The binder covered one face of an SRPBCC domain-containing protein from Actinomycetes: a patch of β-strands and adjoining loops, rich in positively charged side chains. It was a 121-residue nanobody, numbered here sequentially rather than by an antibody scheme.

Target sequence: MSDTQQAEVVEGQADTVEVTALLTHDINHVWHVLTTNDGAAAFLGEGATLGSKGEHWRAADGSHGVWRSYHPMEQVRVSWHASEDAPRSIVDLHLAPAGEQTSVTVRHEPVDDSAGMSARWRAALDRIDALAGD

Starting nanobody: QVQLVESGGGLVQAGGSLRLSCAASGFTLSDYDAAWYRQAPGKEREWVAAIEPDGSSTRYADSVKGRFTISRDNAKNTVYLQMNSLKPEDTAVYYCNVWNDGEDSRLPEYWGQGTQVTVSA

Predicted starting complex, target first:
């Protein structure tokens, strides 16, 4: 019983990451925050800026992609690459009302590093929550 | 089977015009956003223009606004880029890209193989 750190993360398996947060703001406010340059940076990382569908985005850590969809008060989608030559994946950010609050879910597929990407999107949701509080 | 093919590139003098076509086969474009990108030698691929699935809205990079027009004919399963007042800096391989921005995120994204545009001074 001395070793309880057995990791059950499936290493090397491409999979889906899904992270959800409950923000204490209504959906219209959360949407407004997300569709600003500060919101884009909170979502995708420092250096990213909001763009039209089809425009490129790039964060300071070298991750990059394309803005793929906007559905007001519902969904934002980007393509995502970890680095210049990394394979493409899709990140969906989905909003749903939760009473007077907003449930925000980030879904990323496919991913190789489920734990790392879960932590990334949890941090992104924390930044979005903080931004919505301003 | 499934193809997205650009055509209409070529050599043109500065100030001239070209019309690029992007024809889809094996799938129906009417549910897809479409965009044109270009890549000059030694440079990153850059976005040029985009159009909504129904053609209701278009968007352009600042470097091409007023000179380029994106359009689509969904009955012909084709997207177009009309390029007017061409400049040497427009020289690039032009790529067509389509994707679905609707509810089903599993719909595929397609890229064409590109068509060369060369604008001589």
């Amino acid at each position: 019983m001395s070793d309880t750190q057995q990791a059950e993360v499936v290493e090397g398996q491409a999979d889906t990451v899904e992270v959800t947060a409950l923000l204490t703001h209504d959906i219209n406010h959360v949407w407004h925050v997300l569709t600003t340059n500060d919101g884009a940076a909170a979502f995708l990382g420092e250096g990213a800026t909001l763009g039209s569908k089809g425009e490129h985005w790039r964060a300071a850590d070298g991750s990059h992609g394309v803005w793929r969809s906007y559905h007001p008060m519902e969904q934002v989608r980007v393509s995502w690459h970890a680095s210049e030559d990394a394979p493409r994946s899709i990140v969906d950010l989905h909003l749903a009302p939760a009473g007077e609050q907003t449930s925000v879910t980030v879904r990323h597929e496919p991913v190789d590093d489920s734990a790392g990407m879960s932590a990334r999107w949890r941090a992104a949701l924390d930044r979005i929550d903080a931004l919505a509080g301003d | 089977q499934v193809q997205l093919v650009e055509s209409g590139g070529g050599l043109v003098q500065a100030g001239g015009s070209l019309r690029l076509s992007c024809a889809a086969s094996g799938f129906t474009l009417s549910d897809y956003d479409a965009a044109w990108y270009r890549q000059a030698p030694g440079k990153e691929r850059e976005w040029v223009a985009a159009i909504e699935p129904d053609g209701s809205s278009t968007r352009y990079a600042d470097s091409v606004k007023g000179r380029f027009t994106i359009s689509r004919d969904n009955a012909k399963n084709t997207v177009y880029l009309q390029m007017n007042s061409l400049k040497p800096e427009d020289t690039a391989v032009y790529y067509c890209n389509v994707w679905n921005d609707g509810e089903d995120s599993r719909l595929p994204e397609y890229w064409g193989q590109g068509t060369q545009v060369t604008v001589s001074a």

The nanobody's Asp33 (CDR1), Glu52 (CDR2) and Asp101 (CDR3) formed salt bridges with target Lys53. Its framework residues Tyr37 and Trp47 lay around target Gly54, while the CDR3 loop reached target Arg68, Arg77 and Arg88.

Every structure and every effect on binding here was computed, a judgment of a predicted interface rather than a measurement. Each design made swaps in the template, the best nanobody up to that point, and was compared with it.

## Design 1: positions 104 and 105

The swaps p.Asp104Phe and p.Ser105Asp altered CDR3 residues that only grazed target Arg77 and, for the serine, Asp92. The design ranked better and became the template. The nanobody settled differently, but Phe104 found no lasting partner and Asp105 merely brushed Arg77, so the contacts did not explain the gain.

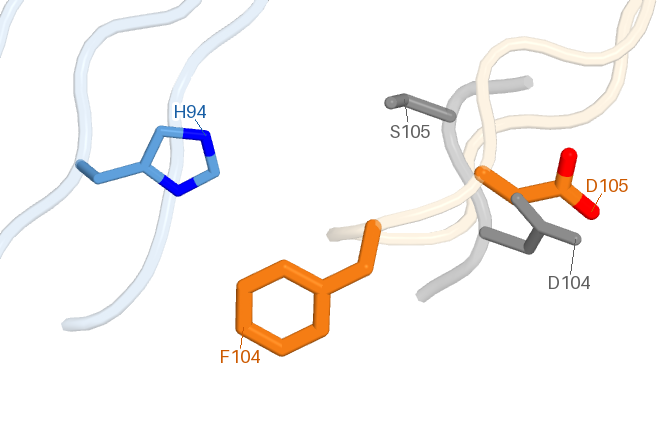
p.Asp104Phe and p.Ser105Asp overlaid near target His94, with old side chains gray, new ones orange and target residues blue. The close-ups each come from a single predicted structure, whose polar contacts are dashed; the description keeps to bonds found in a majority of the models.

## Design 2: positions 103 and 106

Next came p.Glu103Pro and p.Arg106Pro in CDR3. Glu103 had no regular partner, whereas Arg106 formed salt bridges with target Asp92 and Glu109, despite lying near target Arg77 and Arg107. Predicted binding was greatly reduced, and no reliable placement emerged. Proline restricts the backbone, so a distorted loop may have compounded the loss of the arginine.

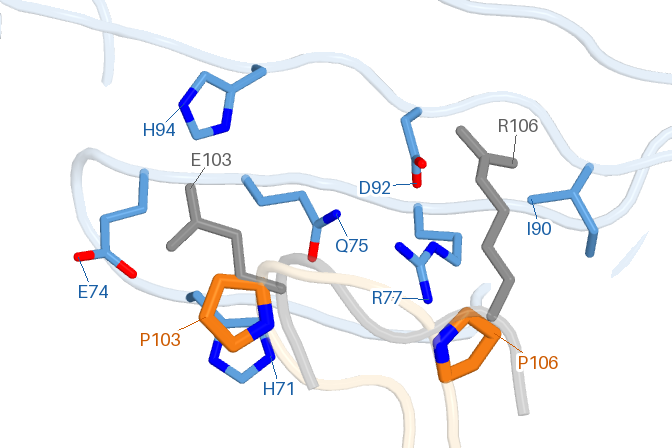
p.Glu103Pro and p.Arg106Pro with target His71, Arg77 and Asp92.

## Design 3: positions 102 and 106

Here p.Arg106Ala removed the same arginine, and p.Gly102Asp replaced a glycine whose backbone hydrogen-bonded to target Arg77. This ranked worse. Both new residues only skimmed Arg77, and losing either the salt bridges or the backbone bond could have been responsible.

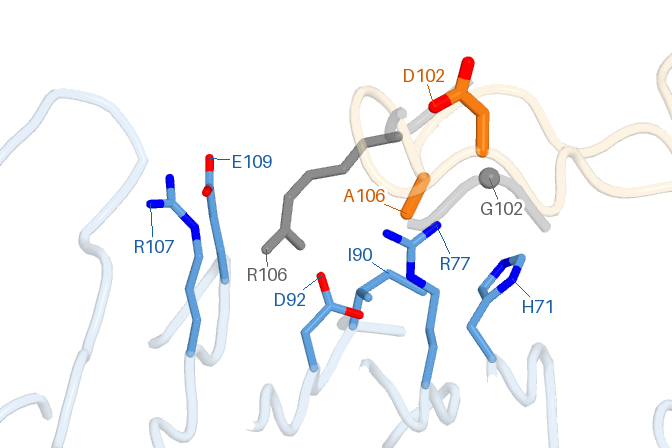
p.Gly102Asp and p.Arg106Ala with target Arg77, Asp92 and Glu109.

## Design 4: positions 99 and 104

In CDR3, p.Trp99Asp accompanied p.Phe104Tyr. Trp99 rested against target Lys53, Gly54 and Arg68 and hydrogen-bonded to the Arg68 backbone, while Phe104 held nothing consistently. The design ranked far worse and could not be placed with confidence. The tryptophan was the likelier cause, since aspartate cannot cover the surface that a broad ring does.

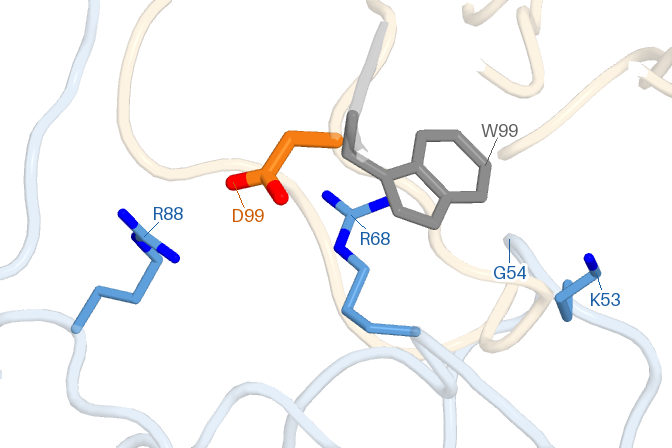
p.Trp99Asp overlaid beside target Lys53, Gly54 and Arg68.

## Design 5: positions 105 and 108

With p.Asp105Ser, the original serine replaced an aspartate that brushed target Arg77, and p.Pro108Glu changed a CDR3 proline without a stable partner. Predicted binding was greatly improved, making this the template. Ser105 lay against target Glu109, and the nanobody's Leu107 gained target Arg68, although Glu108 made no persistent contact. A neutral residue may have suited that acidic neighbour, or removing proline may have let the loop settle.

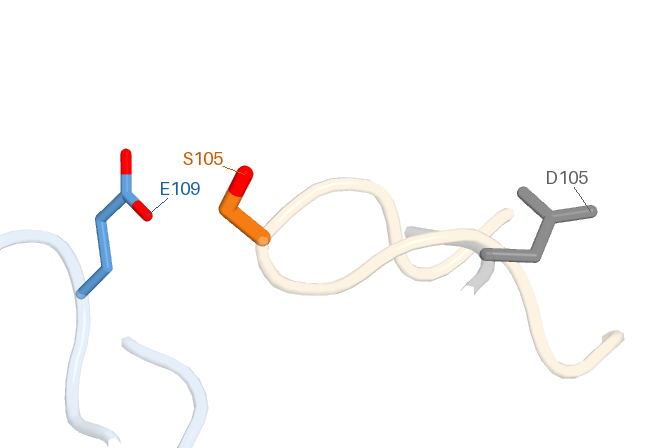
p.Asp105Ser overlaid beside target Glu109.

## Design 6: positions 33 and 52

The pair p.Asp33Trp and p.Glu52Lys replaced the CDR1 and CDR2 acids that held target Lys53. The result ranked far worse, with no dependable binding arrangement. The lysine's charge had probably lost its counterweight, and would now have faced a bulky ring and another positive charge.

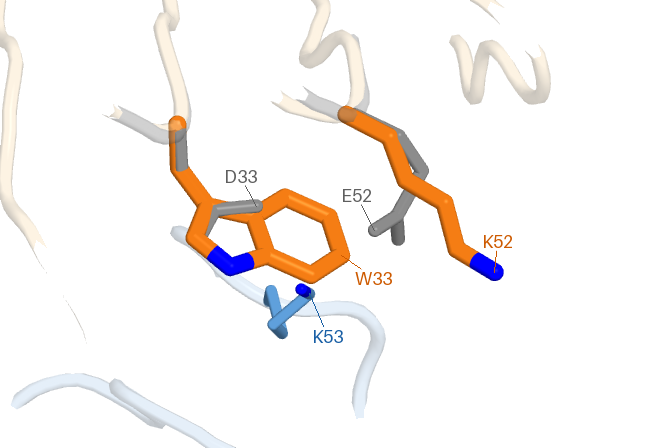
p.Asp33Trp and p.Glu52Lys overlaid around target Lys53.

## Design 7: positions 104 and 107

Both p.Phe104Met and p.Leu107Phe lay in CDR3. By then Phe104 leaned on target Arg107, and Leu107 on target Arg68 and Ile90. Predicted binding was improved, and both swaps entered the template. Met104 spread across target Ile90, Val91, Asp92, Arg107 and Glu109, while Phe107 added target Arg88 to the leucine's partners. Flexible methionine probably followed the sheet closely, and an aromatic ring can lie well against arginines, but their contributions were not separated.

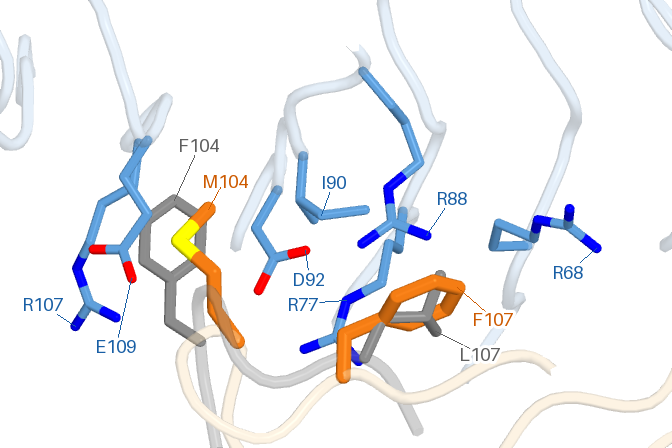
p.Phe104Met and p.Leu107Phe with target Arg68, Arg88, Ile90 and Arg107.

## Design 8: positions 101 and 105

This design combined p.Asp101Thr and p.Ser105Gly. Asp101 now hydrogen-bonded to target His71 and formed a salt bridge with target Arg77, while Ser105 just reached target Glu109. It ranked far worse. Neither replacement kept a partner, and the nanobody moved, losing packing at its Tyr37, Trp47 and Met104. The missing charge, or a loop loosened by glycine, may have unsettled the wider interface.

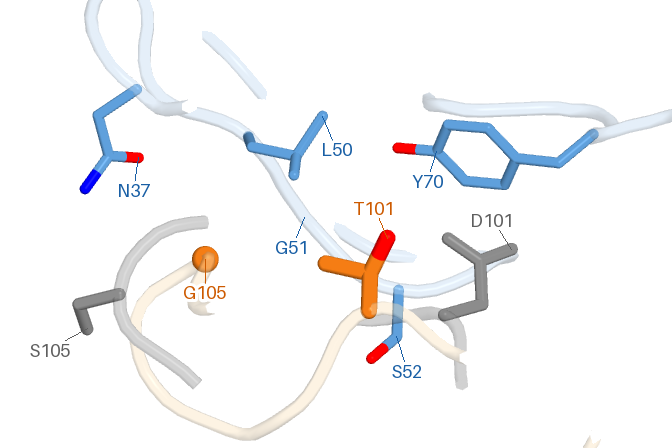
p.Asp101Thr and p.Ser105Gly overlaid, with target Asn37, Ser52 and Tyr70 drawn.

## Design 9: positions 59 and 107

In CDR2, p.Arg59Thr changed a residue resting on target Ser52, while p.Phe107Gln removed the ring against target Arg68, Arg88 and Ile90. Predicted binding was reduced. Thr59 still met Ser52, which pointed toward position 107. Glutamine touched target Arg77 and hydrogen-bonded to Arg88, but apparently could not make up for the ring's packing.

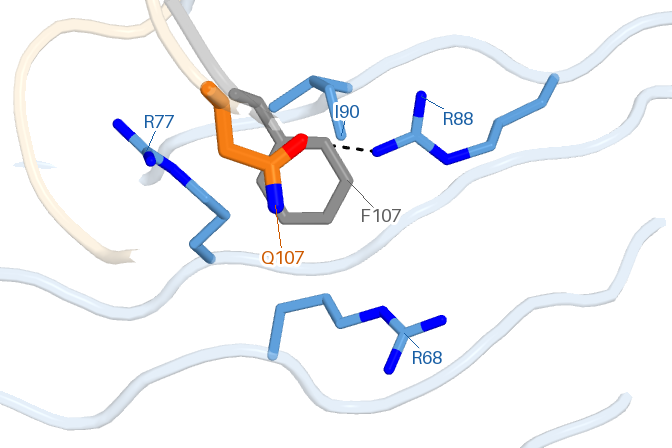
p.Phe107Gln among target Arg68, Arg77, Arg88 and Ile90.

## Design 10: positions 97 and 107

The same ring was exchanged by p.Phe107Val, alongside p.Asn97Thr at a CDR3 asparagine hydrogen-bonded to target Arg68. This combination ranked far worse. Thr97 lost its hold, and Val107 reached only target Ile90. Both swaps withdrew from Arg68, and their costs may have added up.

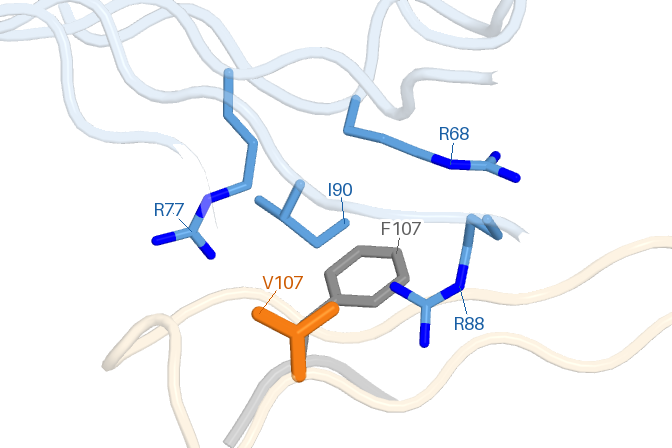
p.Phe107Val with target Arg68, Arg88 and Ile90.

## Design 11: positions 101 and 102

The neighbouring swaps p.Asp101Tyr and p.Gly102Asp changed residues that both bonded to target Arg77, the aspartate also holding target His71. Predicted binding was sharply reduced, and the nanobody's placement became uncertain. Moving the acid one position along did not preserve the fit, perhaps because this turn needed small residues in a precise arrangement.

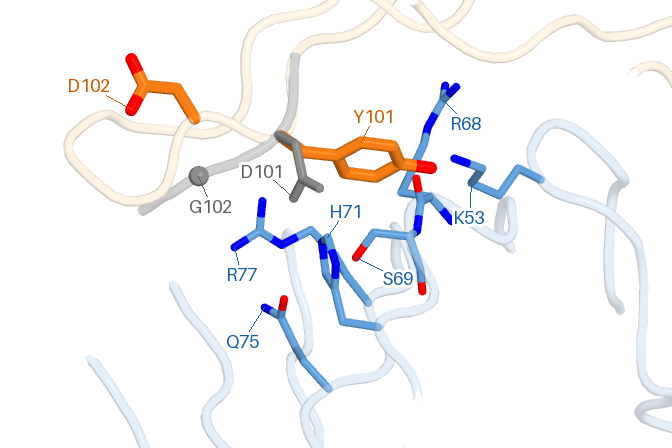
p.Asp101Tyr and p.Gly102Asp overlaid near target Ser69, His71 and Arg77.

## Design 12: positions 59 and 107

With p.Arg59Glu and p.Phe107Asp, acids replaced the arginine on target Ser52 and the ring on target Arg68, Arg88 and Ile90. The design ranked worse. Glu59 kept Ser52, and Asp107 formed salt bridges with both arginines while still touching Ile90, but the nanobody's Asn97 lost its bond to Arg68. Charge pairing seemed a poorer fit here than aromatic packing, though the swap at 59 may have contributed.

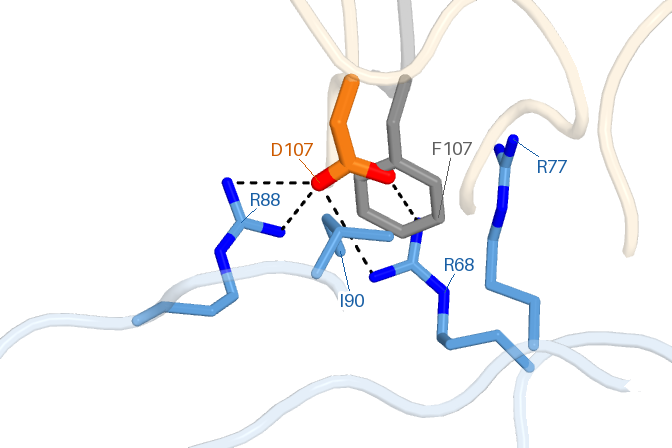
p.Phe107Asp with target Arg68, Arg88 and Ile90.

## Design 13: positions 33 and 102

Here p.Asp33Ile removed an acid paired with target Lys53, and p.Gly102Ala altered the glycine bonded to target Arg77. A large reduction in predicted binding followed. Ile33 touched Lys53 but could not balance its charge, and Ala102 only grazed target His71. The nanobody sat differently, its Asp101 leaving Arg77 for Lys53. Either the lost acid or the added methyl group might have driven the decline.

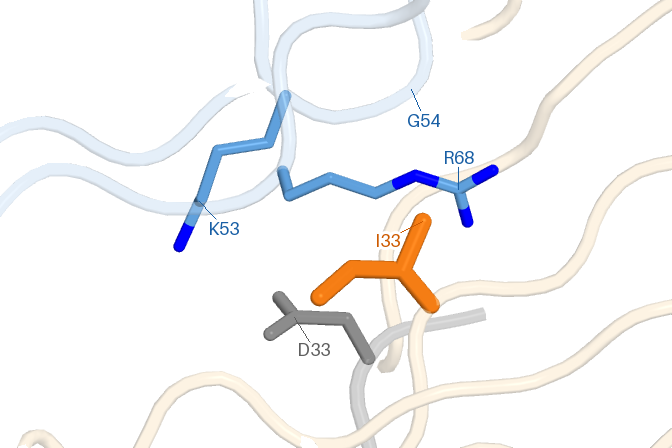
p.Asp33Ile beside target Lys53, Gly54 and Arg68.

## Design 14: positions 103 and 104

The swap p.Glu103Lys changed a residue skimming target Arg77, while p.Met104Asp removed the methionine spread around target Ile90 and Asp92. Predicted binding was essentially unchanged, and the template was kept. Asp104 had no lasting contact, but Lys103 formed a salt bridge with target Glu74, touched target His71 and bonded through its backbone to target Gln75. The nanobody's Asp101 again traded Arg77 for target Lys53. Gains may have offset losses, or the methionine may have mattered less than its contacts suggested.

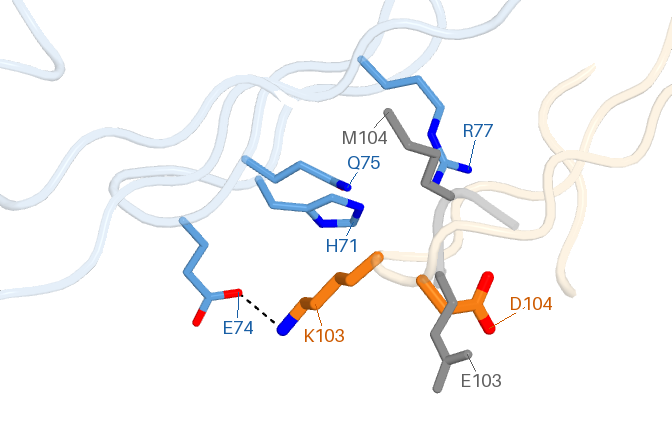
p.Glu103Lys and p.Met104Asp overlaid with target His71, Glu74, Gln75 and Arg77.

## Design 15: positions 99 and 101

Together, p.Trp99Ile and p.Asp101Glu changed the ring over target Lys53, Gly54 and Arg68 and the acid at target His71 and Arg77. The design ranked far worse and yielded no trustworthy complex. Keeping one residue hydrophobic and the other acidic was not enough, suggesting that shape or length mattered at one or both positions.

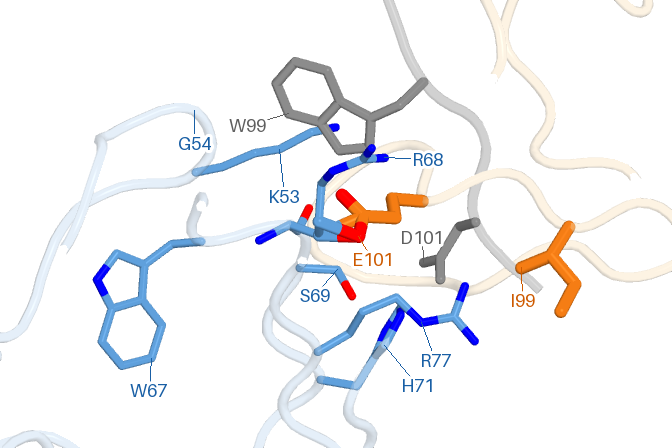
p.Trp99Ile and p.Asp101Glu with target Lys53, Arg68, His71 and Arg77.

## What the target wanted

Design 7 was the best overall, ranking far better than the start with a confidently predicted interface. Its net changes were p.Asp104Met, p.Leu107Phe and p.Pro108Glu.

Final nanobody: QVQLVESGGGLVQAGGSLRLSCAASGFTLSDYDAAWYRQAPGKEREWVAAIEPDGSSTRYADSVKGRFTISRDNAKNTVYLQMNSLKPEDTAVYYCNVWNDGEMSRFEEYWGQGTQVTVSA

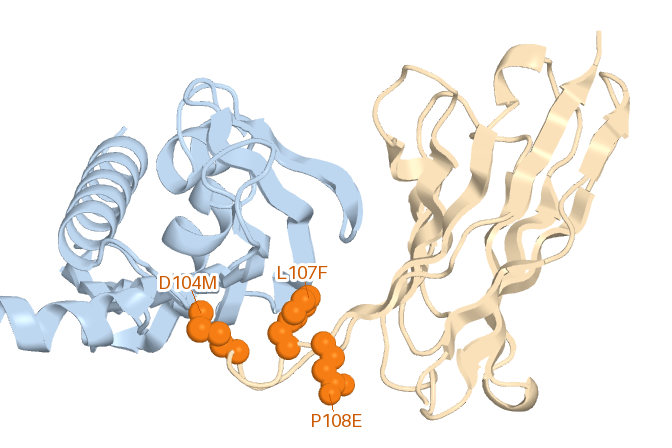
The final complex, with the target pale blue, the nanobody pale orange and side chains that differ from the start as orange spheres.

Because swaps came in pairs, preferences at single positions remained inferences. The predictions favored nanobody acids at 33 and 52 around target Lys53, and a short acid at 101 followed by glycine at 102 beside target His71 and Arg77. Around target Arg68 they favored aromatic bulk from Trp99 and Phe107, along with Asn97's hydrogen bond. The nanobody's Tyr37, Trp47 and Glu109 also carried the interface but were never varied.

Methionine at nanobody position 104 fitted the sheet without proving essential, and serine at 105 with glutamate at 108 was favored as a pair. The changes to avoid were removing the acids at target Lys53, shrinking either aromatic, disturbing the 101–102 turn and placing prolines together at 103 and 106. Although this face was positively charged, the predictions did not favor acids everywhere: where its arginines offered a surface to lie on, designs that kept the rings ranked better.